The target is the lipoyl-binding domain-containing protein from Vagococcus acidifermentans.

Target sequence: MNDMKQQVTYPQLSQKSDKGMLVAWHKEVGQPVTAGEVLYEVETEKAVHQIESLYSGILAEVLKEEGEELTNGDILALIEEVVS

Starting antibody Fv, numbered sequentially along each chain: VH: EVQLQESGPSLVKPSQTLSLTCSVTGDSITGKAWSWIRKFPGNKLEYMGYIWSEEYKYYHPSLKSRISITRDTSKNQYYLQLNSVTTEDTATYYCARIPGRYWGQGTSVTVSS VL: DIVLTQSPATLSVTPGDSVSLSCRASQSVSSSLHWYQQKSHESPRLLIKYASTLLSGIPSRFSGSGSGTDFTLSINSVETEDFGMYFCQQRSGRLATFGGGTKLEIK

Modelled complex:
């Protein structure tokens, strides 16, 4: 397989805290993801944020479950892009 | 193995506060979100709210004025307080870890004079 | 508020029948729709996550389908241990909501 796996990382969403809670995944392993689609939701101290995918491909692996605490820079998932 | 167990009174009088404890074994409660869910007579489920830290909690809007969810990480426990109960709060109360794979056995609470 | 409407409220069947249970959401929940079984005197048991993914240990006669607003739980050839309540749950946003449930009972 010649696919590159892209890391979905948790971005900094709050200047005051590097923590969030993974509220919901919008996709499951094996499902296609298009760049710009909402991929997951995360709660910070201020709000729930819907986070869009930066990549198109197949959601290959999920590394954080709903209800888990996230810290800035955490790798949440892998998306397998098809490179031609 | 993660296990959750509810404890507290089975009978509470109207206008009093219902207080329940969820004891968690097999994992630390820090770094994860923990919820309370109740089932009314007639089999309707209501998600009451959750806590993932002392600063980050969320409650069902209909309960917001009278619910409190707290935790004690040193005891590995989290708690439900529901103020000013009425007979409509009679239900089986469950603690559960989000996303909902792990549930306690449930504790039946009757609100009656 | 996302409202989940389950139908029918009660489904009376004979063991061996195949059945489908419906769950409809008032707005899209994408694939964040999950199915629970609850038998008398037991805690809810997660059967299917993300509309169609069977949890380990759940019999293959259970299946789920749908996305967005319309979801179905199917049981191929109901067995006697399958009778009980079935709830759908969505987890989009801060607060999960449950459907009103479908009671699967013996005819």
């Amino acid at each position: 397989m010649n696919d590159m796996k892209q890391q979905v990382t948790y971005p900094q969403l709050s200047q005051k805290s590097d923590k969030g809670m993974l509220v919901a995944w919008h996709k499951e392993v094996g499902q296609p993801v298009t760049a710009g689609e909402v991929l997951y939701e995360v709660e910070t101290e201020k709000a729930v944020h819907q986070i869009e995918s930066l990549y198109s491909g197949i959601l290959a692996e999920v590394l954080k479950e709903e209800g888990e605490e996230l810290t800035n820079g955490d790798i949440l998932a892998l998306i397998e892009e098809v490179v031609s | 193995e993660v296990q959750l167990q509810e404890s507290g009174p089975s009978l509470v009088k109207p206008s009093q506060t219902l207080s329940l404890t969820c004891s968690v074994t097999g994992d630390s409660i820090t770094g994860k979100a923990w919820s309370w869910i109740r089932k009314f007579p007639g089999n309707k489920l209501e998600y009451m709210g959750y806590i993932w830290s002392e600063e980050y909690k969320y409650y069902h809007p209909s309960l917001k004025s009278r619910i409190s969810i707290t935790r004690d990480t040193s005891k590995n426990q989290y708690y439900l307080q529901l103020n000013s109960v009425t007979t409509e709060d009679t239900a089986t109360y469950y603690c559960a870890r989000i996303p909902g794979r792990y549930w306690g056995q449930g504790t039946s609470v009757t609100v009656s004079s | 508020d996302i409202v989940l409407t389950q139908s029918p409220a009660t489904l009376s069947v004979t063991p061996g029948d195949s059945v489908s249970l419906s769950c409809r959401a008032s707005q899209s929940v994408s694939s964040s729709l999950h199915w629970y079984q609850q038998k008398s005197h037991e805690s809810p048991r997660l059967l299917i996550k993300y509309a169609s993914t069977l949890l380990s240990g759940i019999p293959s006669r259970f299946s789920g389908s749908g996305s967005g607003t319309d979801f179905t739980l199917s049981i191929n050839s109901v067995e006697t241990e399958d009778f009980g309540m079935y709830f759908c749950q969505q987890r989009s946003g801060r607060l999960a909501t449950f459907g009103g449930g479908t009671k699967l009972e013996i005819k």

All structures and shifts in binding are computational predictions, unconfirmed by measurement.

The first step makes the light-chain change G93L in CDR-L3, where the glycine forms a backbone hydrogen bond to target E41. In the prediction, the variant seems to bind less strongly than the current lead, which is the starting design. Its placement on the target is uncertain, so no new contacts can be assigned. Leucine may crowd the loop or disfavor a backbone shape that glycine allows.

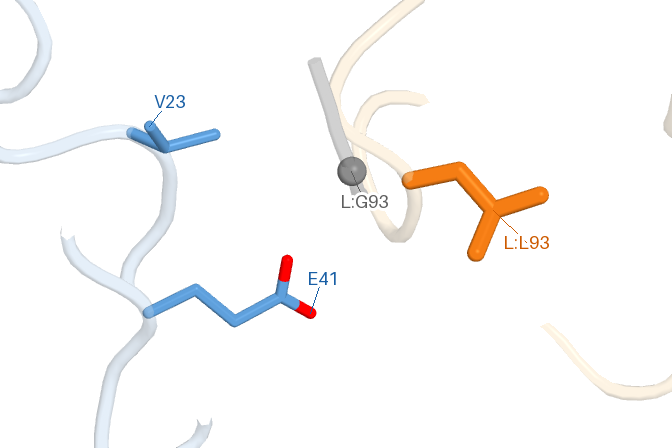
Light-chain G93L overlaid on the earlier pose near target V23 and E41, with the old side chain in gray, the new one in orange and target residues in blue. Throughout, dashed lines are the polar contacts of just the one model drawn; the discussion ignores those that don't recur across predictions.

The neighboring light-chain R94, which rests against target V48, receives the change R94E. According to the model, this mutant should bind less avidly than the current lead, and it has no reliable pose. A plausible cause is the new negative charge, which would lie near the acidic target E43.

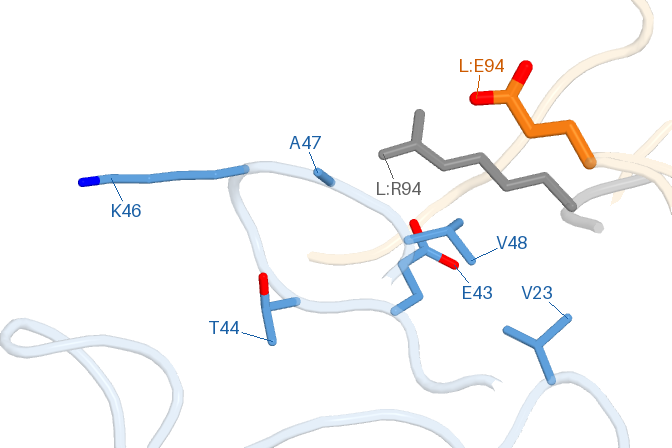
Light-chain R94E overlaid on the earlier pose, with target V23, E43, T44, K46, A47 and V48.

Heavy-chain G31S alters a CDR-H1 glycine whose backbone is hydrogen-bonded to that of target E69. The variant is expected to show weaker binding than the current lead. The model does not settle on a placement. Backbone pairing requires a close approach and a particular loop shape, and even a small side chain could disturb either.

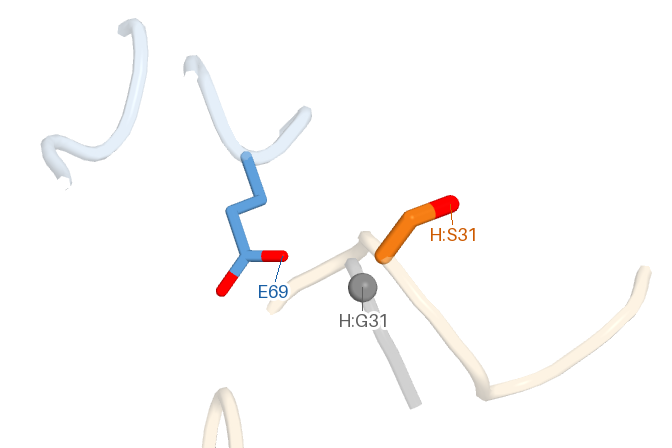
Heavy-chain G31S with target E69.

The next step is heavy-chain W52Y in CDR-H2, where tryptophan lies across target K19, G20, M21 and E69. When binding is assessed computationally, the variant binds far less strongly than the current lead. Its contacts cannot be read with confidence. Tyrosine keeps an aromatic ring, but probably covers too little of the surface spanned by the broader indole.

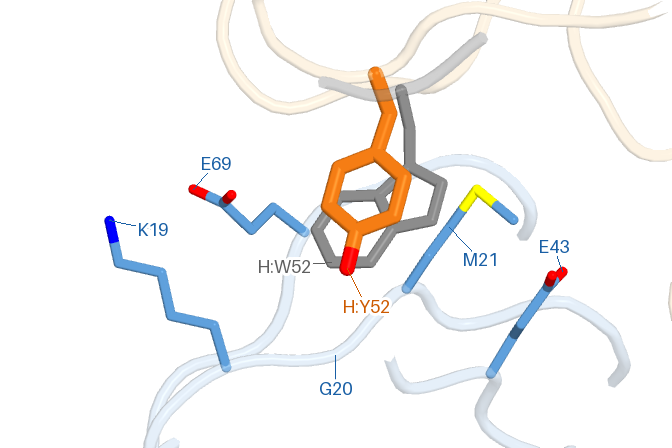
Heavy-chain W52Y with target K19, G20, M21, E43 and E69.

Heavy-chain A33I replaces a CDR-H1 alanine that sits against target M21 and G67 and makes a backbone-to-backbone hydrogen bond with the latter. The modelled variant appears to bind much less strongly than the current lead. No dependable pose emerges. Target G67 has no side chain and lets the loop come very close, so branched isoleucine likely pushes the two backbones apart.

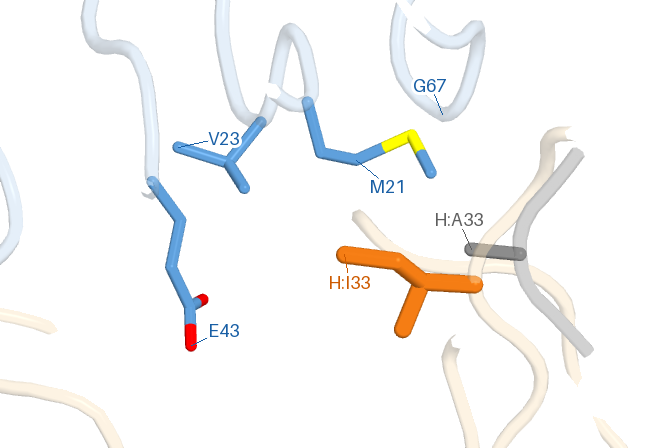
Heavy-chain A33I with target M21, V23, E43 and G67.

In CDR-L3, light-chain R91Y replaces an arginine that forms a salt bridge with target E66. The prediction is that this mutant should bind less avidly than the current lead. Its position on the target is unresolved. Tyrosine cannot supply the positive charge, and its rigid ring may fit poorly where a flexible arginine lay.

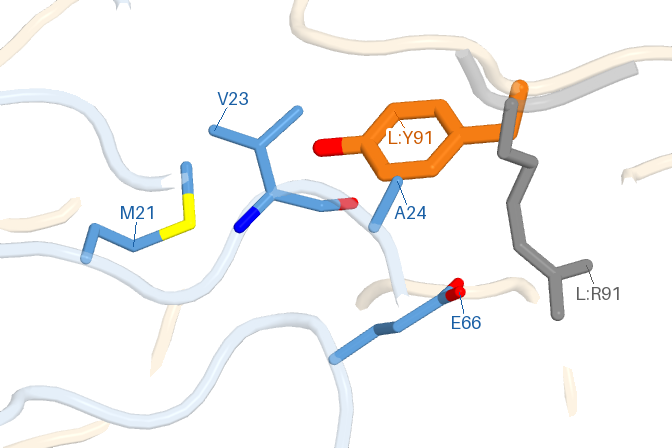
Light-chain R91Y overlaid on the earlier pose, with target M21, V23, A24 and E66.

Heavy-chain Y56F removes the hydroxyl from a CDR-H2 tyrosine that leans on target E45. Predicted binding is on par with the current lead, which stays in place. Phenylalanine keeps the same contact, and light-chain R94 gains a hydrogen bond to the backbone of target K46. The ring thus appears sufficient here, with the hydroxyl adding little.

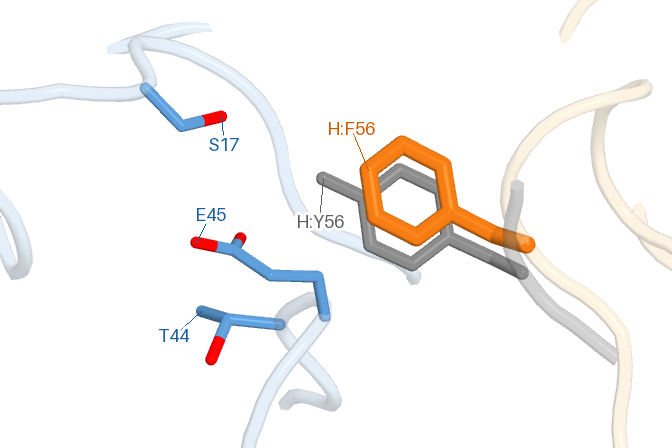
Heavy-chain Y56F with target S17, T44 and E45.

Also in CDR-H2, heavy-chain Y50W replaces a tyrosine that contacts target M21 and E43 and hydrogen-bonds to the latter. Assessed in the model, the variant binds far less strongly than the current lead. It cannot be placed reliably. The larger indole probably overfills the space and is poorly positioned to keep the bond to target E43.

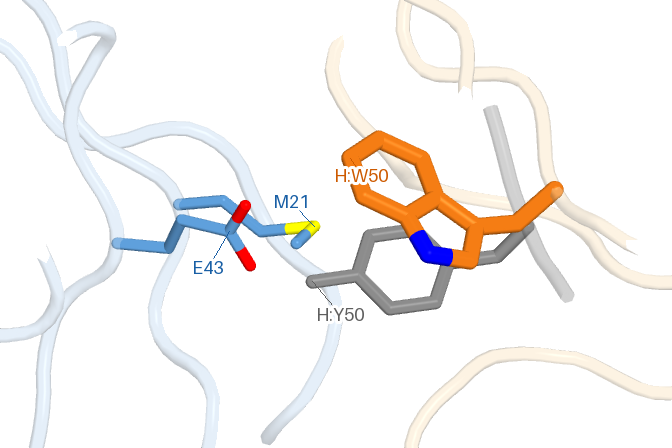
Heavy-chain Y50W with target M21 and E43.

Light-chain R94V returns to the arginine beside target V48. In the prediction, this variant seems to bind about as strongly as the current lead, and the change is not kept. Valine contacts target M21 and V23, and its backbone hydrogen-bonds to target E43. Heavy-chain K32 and R101 gain salt bridges with target E68 and E28, respectively, and heavy-chain I98 gains a backbone bond to target G67, while heavy-chain Y50 loses its packing against target E43. Together with R94E, this suggests that positive charge is dispensable at this position but negative charge is unwelcome.

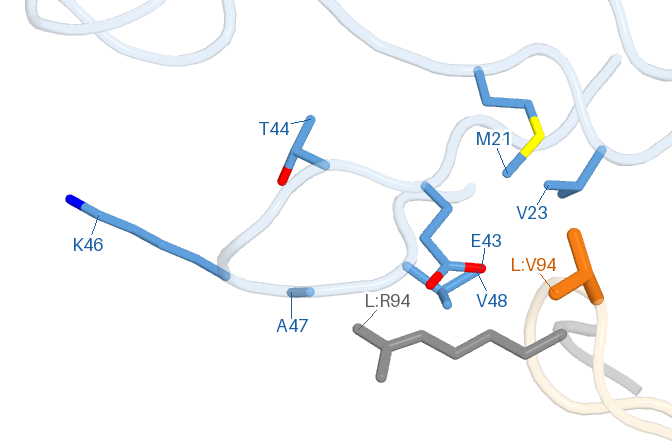
Light-chain R94V with target M21, V23, E43, T44, K46, A47 and V48.

Heavy-chain I98F alters a CDR-H3 isoleucine that lies against target G67. By the model's estimate, the mutant should bind far more avidly than the current lead, and it takes over that role. Phenylalanine reaches target M21 and V23. The likely benefit is that its flat ring buries these nonpolar side chains, which isoleucine does not reach in the starting design.

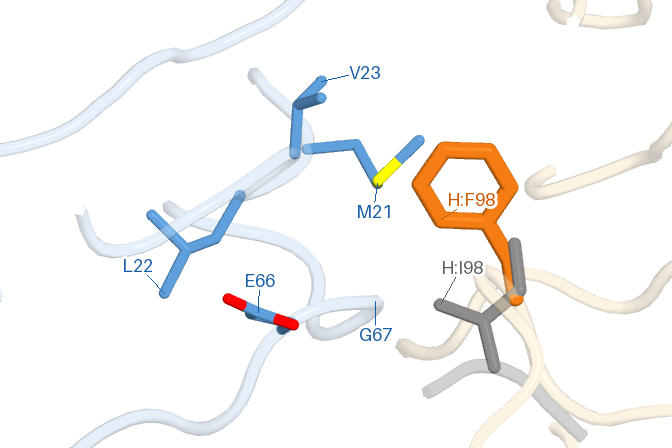
Heavy-chain I98F with target M21, L22, V23, E66 and G67.

With heavy-chain F98 in place, the next change is heavy-chain K32N, at a CDR-H1 lysine that contacts target E68. The variant is expected to show weaker binding than the current lead. Asparagine only grazes target G67 and E68. Light-chain Y50 shifts from target A24 and E41 toward W25, and the salt bridge to target E66 passes from light-chain K49 to R91. Reduced contact with target E68 may contribute, but these mixed shifts give no clear cause.

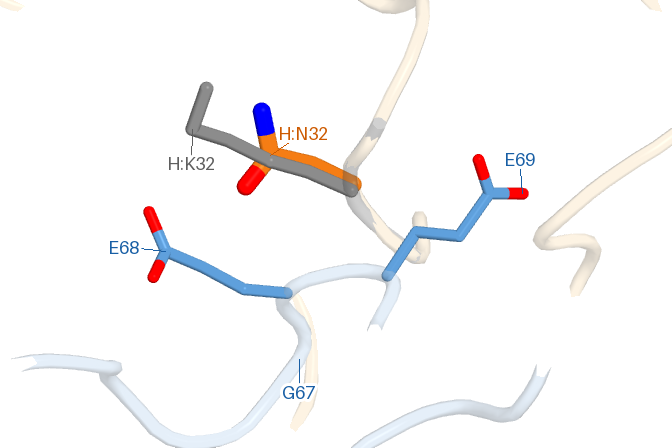
Heavy-chain K32N with target G67, E68 and E69.

Heavy-chain Y50H revisits the tyrosine that contacts target M21 and hydrogen-bonds to target E43. On computed binding, the variant is stronger than the current lead and replaces it. Histidine keeps both the bond and the packing with target E43 but leaves M21. Light-chain R94 gains contact with target A47, while light-chain Y50 loses a hydrogen bond to target E41. Given the result with tryptophan, the site seems to prefer a compact ring that can still donate a hydrogen bond to the glutamate.

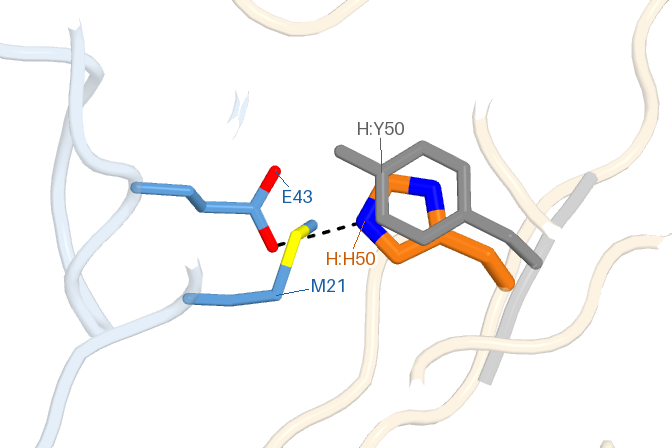
Heavy-chain Y50H with target M21 and E43.

The following step combines heavy-chain P99S with light-chain S30L and S32K. The CDR-H3 proline rests on target E66, whereas neither CDR-L1 serine has a consistent contact. The modelled variant seems to bind more strongly than the current lead, and all three changes are carried forward.

Light-chain K32 forms a salt bridge with target E41. Heavy-chain S99 only brushes target E65 and E66, and light-chain L30 is at the edge of contact with target H26. In addition, heavy-chain F98 gains contact with target E66, light-chain Y50 hydrogen-bonds to the backbone of target W25, and light-chain R94 moves from target A47 to E43. The new charge pair suits this acidic surface, but the gain cannot be assigned to any single change.

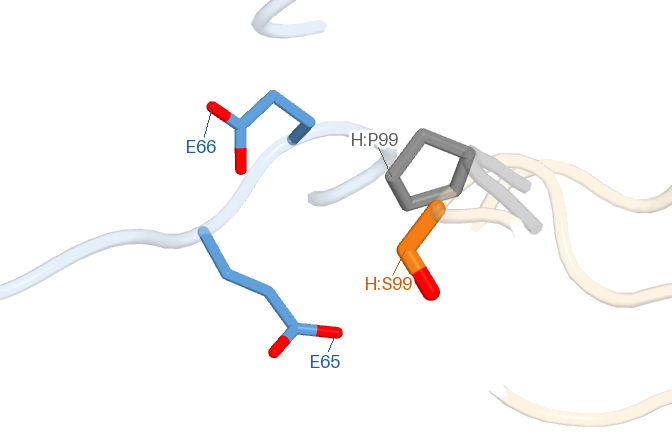
Heavy-chain P99S with target E65 and E66, the earlier binder overlaid on the new pose.

Light-chain L30M then replaces the leucine that skims target H26. In the model, the mutant should bind much as the current lead does, so leucine is retained. Methionine makes fuller contact with target H26, and light-chain R94 gains contact with target V48. The added packing brings no evident benefit, perhaps because this position lies at the rim of the interface.

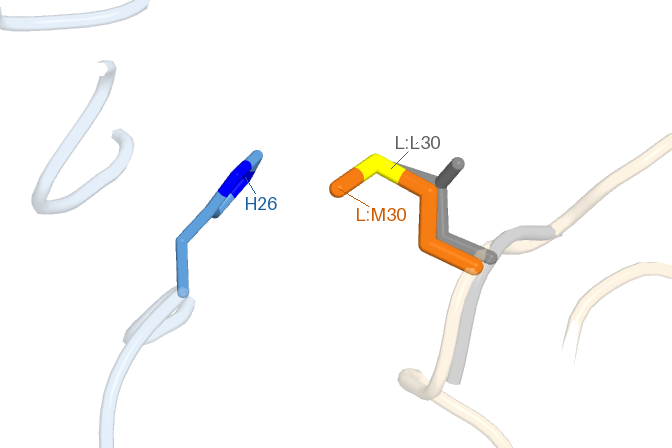
Light-chain L30M with target H26.

Heavy-chain F98G removes the ring that now contacts target M21, V23, E66 and G67. The variant is predicted to show far weaker binding than the current lead. Glycine makes no lasting contact. Light-chain K49 gains a salt bridge with target E28 and light-chain R91 meets target V23, but these evidently do not compensate for the gap probably left over the nonpolar patch.

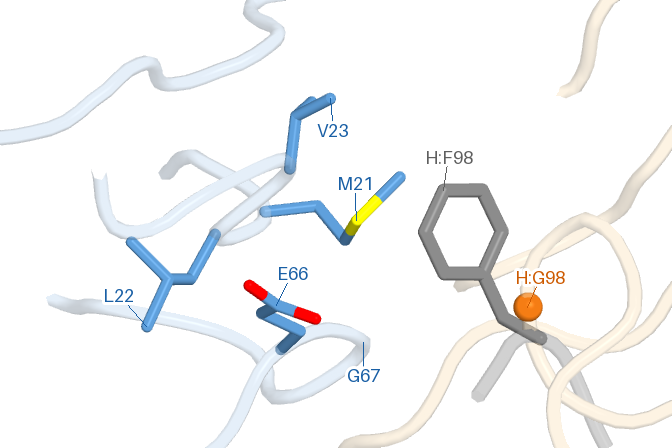
Heavy-chain F98G with target M21, L22, V23, E66 and G67.

Heavy-chain F98I puts the original isoleucine back in place of that same ring. When binding is computed, the variant binds far less strongly than the current lead. Isoleucine touches only target M21, giving up V23, E66 and G67. Hydrophobicity alone therefore seems insufficient, and the reach and flat shape of phenylalanine probably matter.

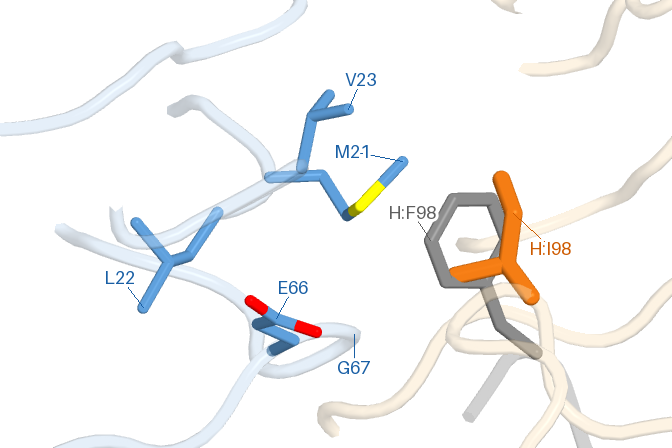
Heavy-chain F98I with target M21, L22, V23, E66 and G67.

Heavy-chain K32S replaces a lysine that, in the current lead, only just reaches target G67 and E68. The variant seems to bind about as strongly as the current lead in the prediction, and it is not adopted. Serine makes the same marginal contacts, so the charge appears unnecessary here. The contrast with K32N may reflect either the side chain or the earlier design, in which lysine lay more firmly against target E68.

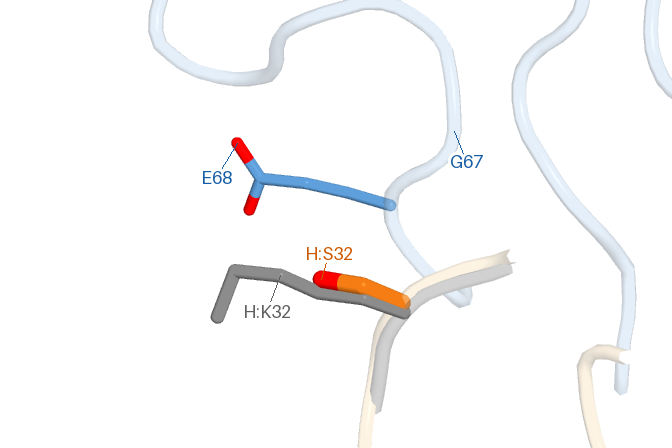
Heavy-chain K32S with target G67 and E68.

Another step combines heavy-chain W52L with light-chain R91K and G93H. In the current lead, the tryptophan covers target K19, G20, M21, T44 and E69 and hydrogen-bonds to target E43. The arginine lightly touches target V23, and the glycine target V23 and V48. This mutant is expected to bind far less avidly than the current lead.

Heavy-chain L52 retains only target M21 and E69, and neither new light-chain residue holds a contact. Heavy-chain H50 loses its hold on target E43, and heavy-chain Y56 loses a hydrogen bond to target S17. In return, light-chain R94 forms a salt bridge with target E43 and heavy-chain K32 settles against target E68. Loss of the indole is a plausible contributor, in line with W52Y, but single changes at both light-chain positions also lower predicted binding, so the effects cannot be separated.

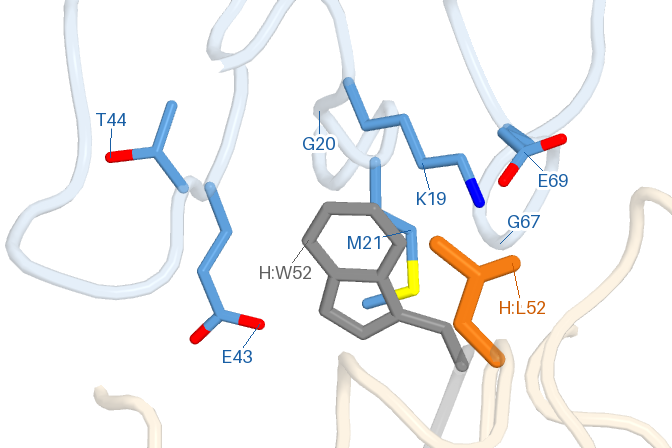
Heavy-chain W52L with target K19, G20, M21, E43, T44, G67 and E69.

The best design overall carries heavy-chain Y50H, I98F and P99S together with light-chain S30L and S32K. It is predicted to bind far more strongly than the starting design, and its interface is modelled with confidence.

Final design: VH: EVQLQESGPSLVKPSQTLSLTCSVTGDSITGKAWSWIRKFPGNKLEYMGHIWSEEYKYYHPSLKSRISITRDTSKNQYYLQLNSVTTEDTATYYCARFSGRYWGQGTSVTVSS VL: DIVLTQSPATLSVTPGDSVSLSCRASQSVLSKLHWYQQKSHESPRLLIKYASTLLSGIPSRFSGSGSGTDFTLSINSVETEDFGMYFCQQRSGRLATFGGGTKLEIK

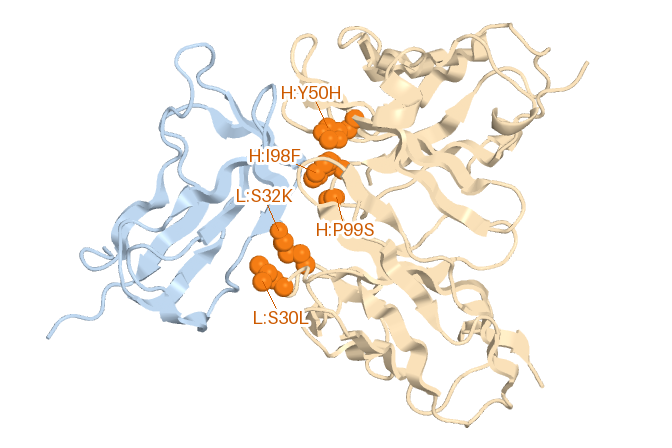
The whole final complex, with the target in pale blue, the binder in pale orange and the side chains that differ from the start as orange spheres.

Against this target, the predictions favor aromatic cover of a small nonpolar patch, with polar partners for the glutamates around it. Heavy-chain F98 over target M21, V23, E66 and G67 and heavy-chain W52 over the target K19 to M21 strand appear to carry the interface, and smaller replacements fare poorly at both. Heavy-chain G31 and A33 are best kept small, probably so that their backbones can pair with target E69 and G67. Heavy-chain position 50 favors a compact hydrogen-bond donor, histidine, facing target E43.

Around this core, the final model pairs light-chain K32 with target E41 and heavy-chain R97 with target E65, while light-chain Y50 and T53 hydrogen-bond to target E66 and E28, respectively. None of these pairings is tested alone. There is some latitude at heavy-chain position 56 for phenylalanine, heavy-chain 32 for serine, light-chain 30 for methionine and light-chain 94 for valine. The predictions argue against added bulk at heavy-chain positions 31, 33 and 50 or light-chain 93, asparagine at heavy-chain 32, tyrosine in place of light-chain R91, and a negative charge at light-chain 94.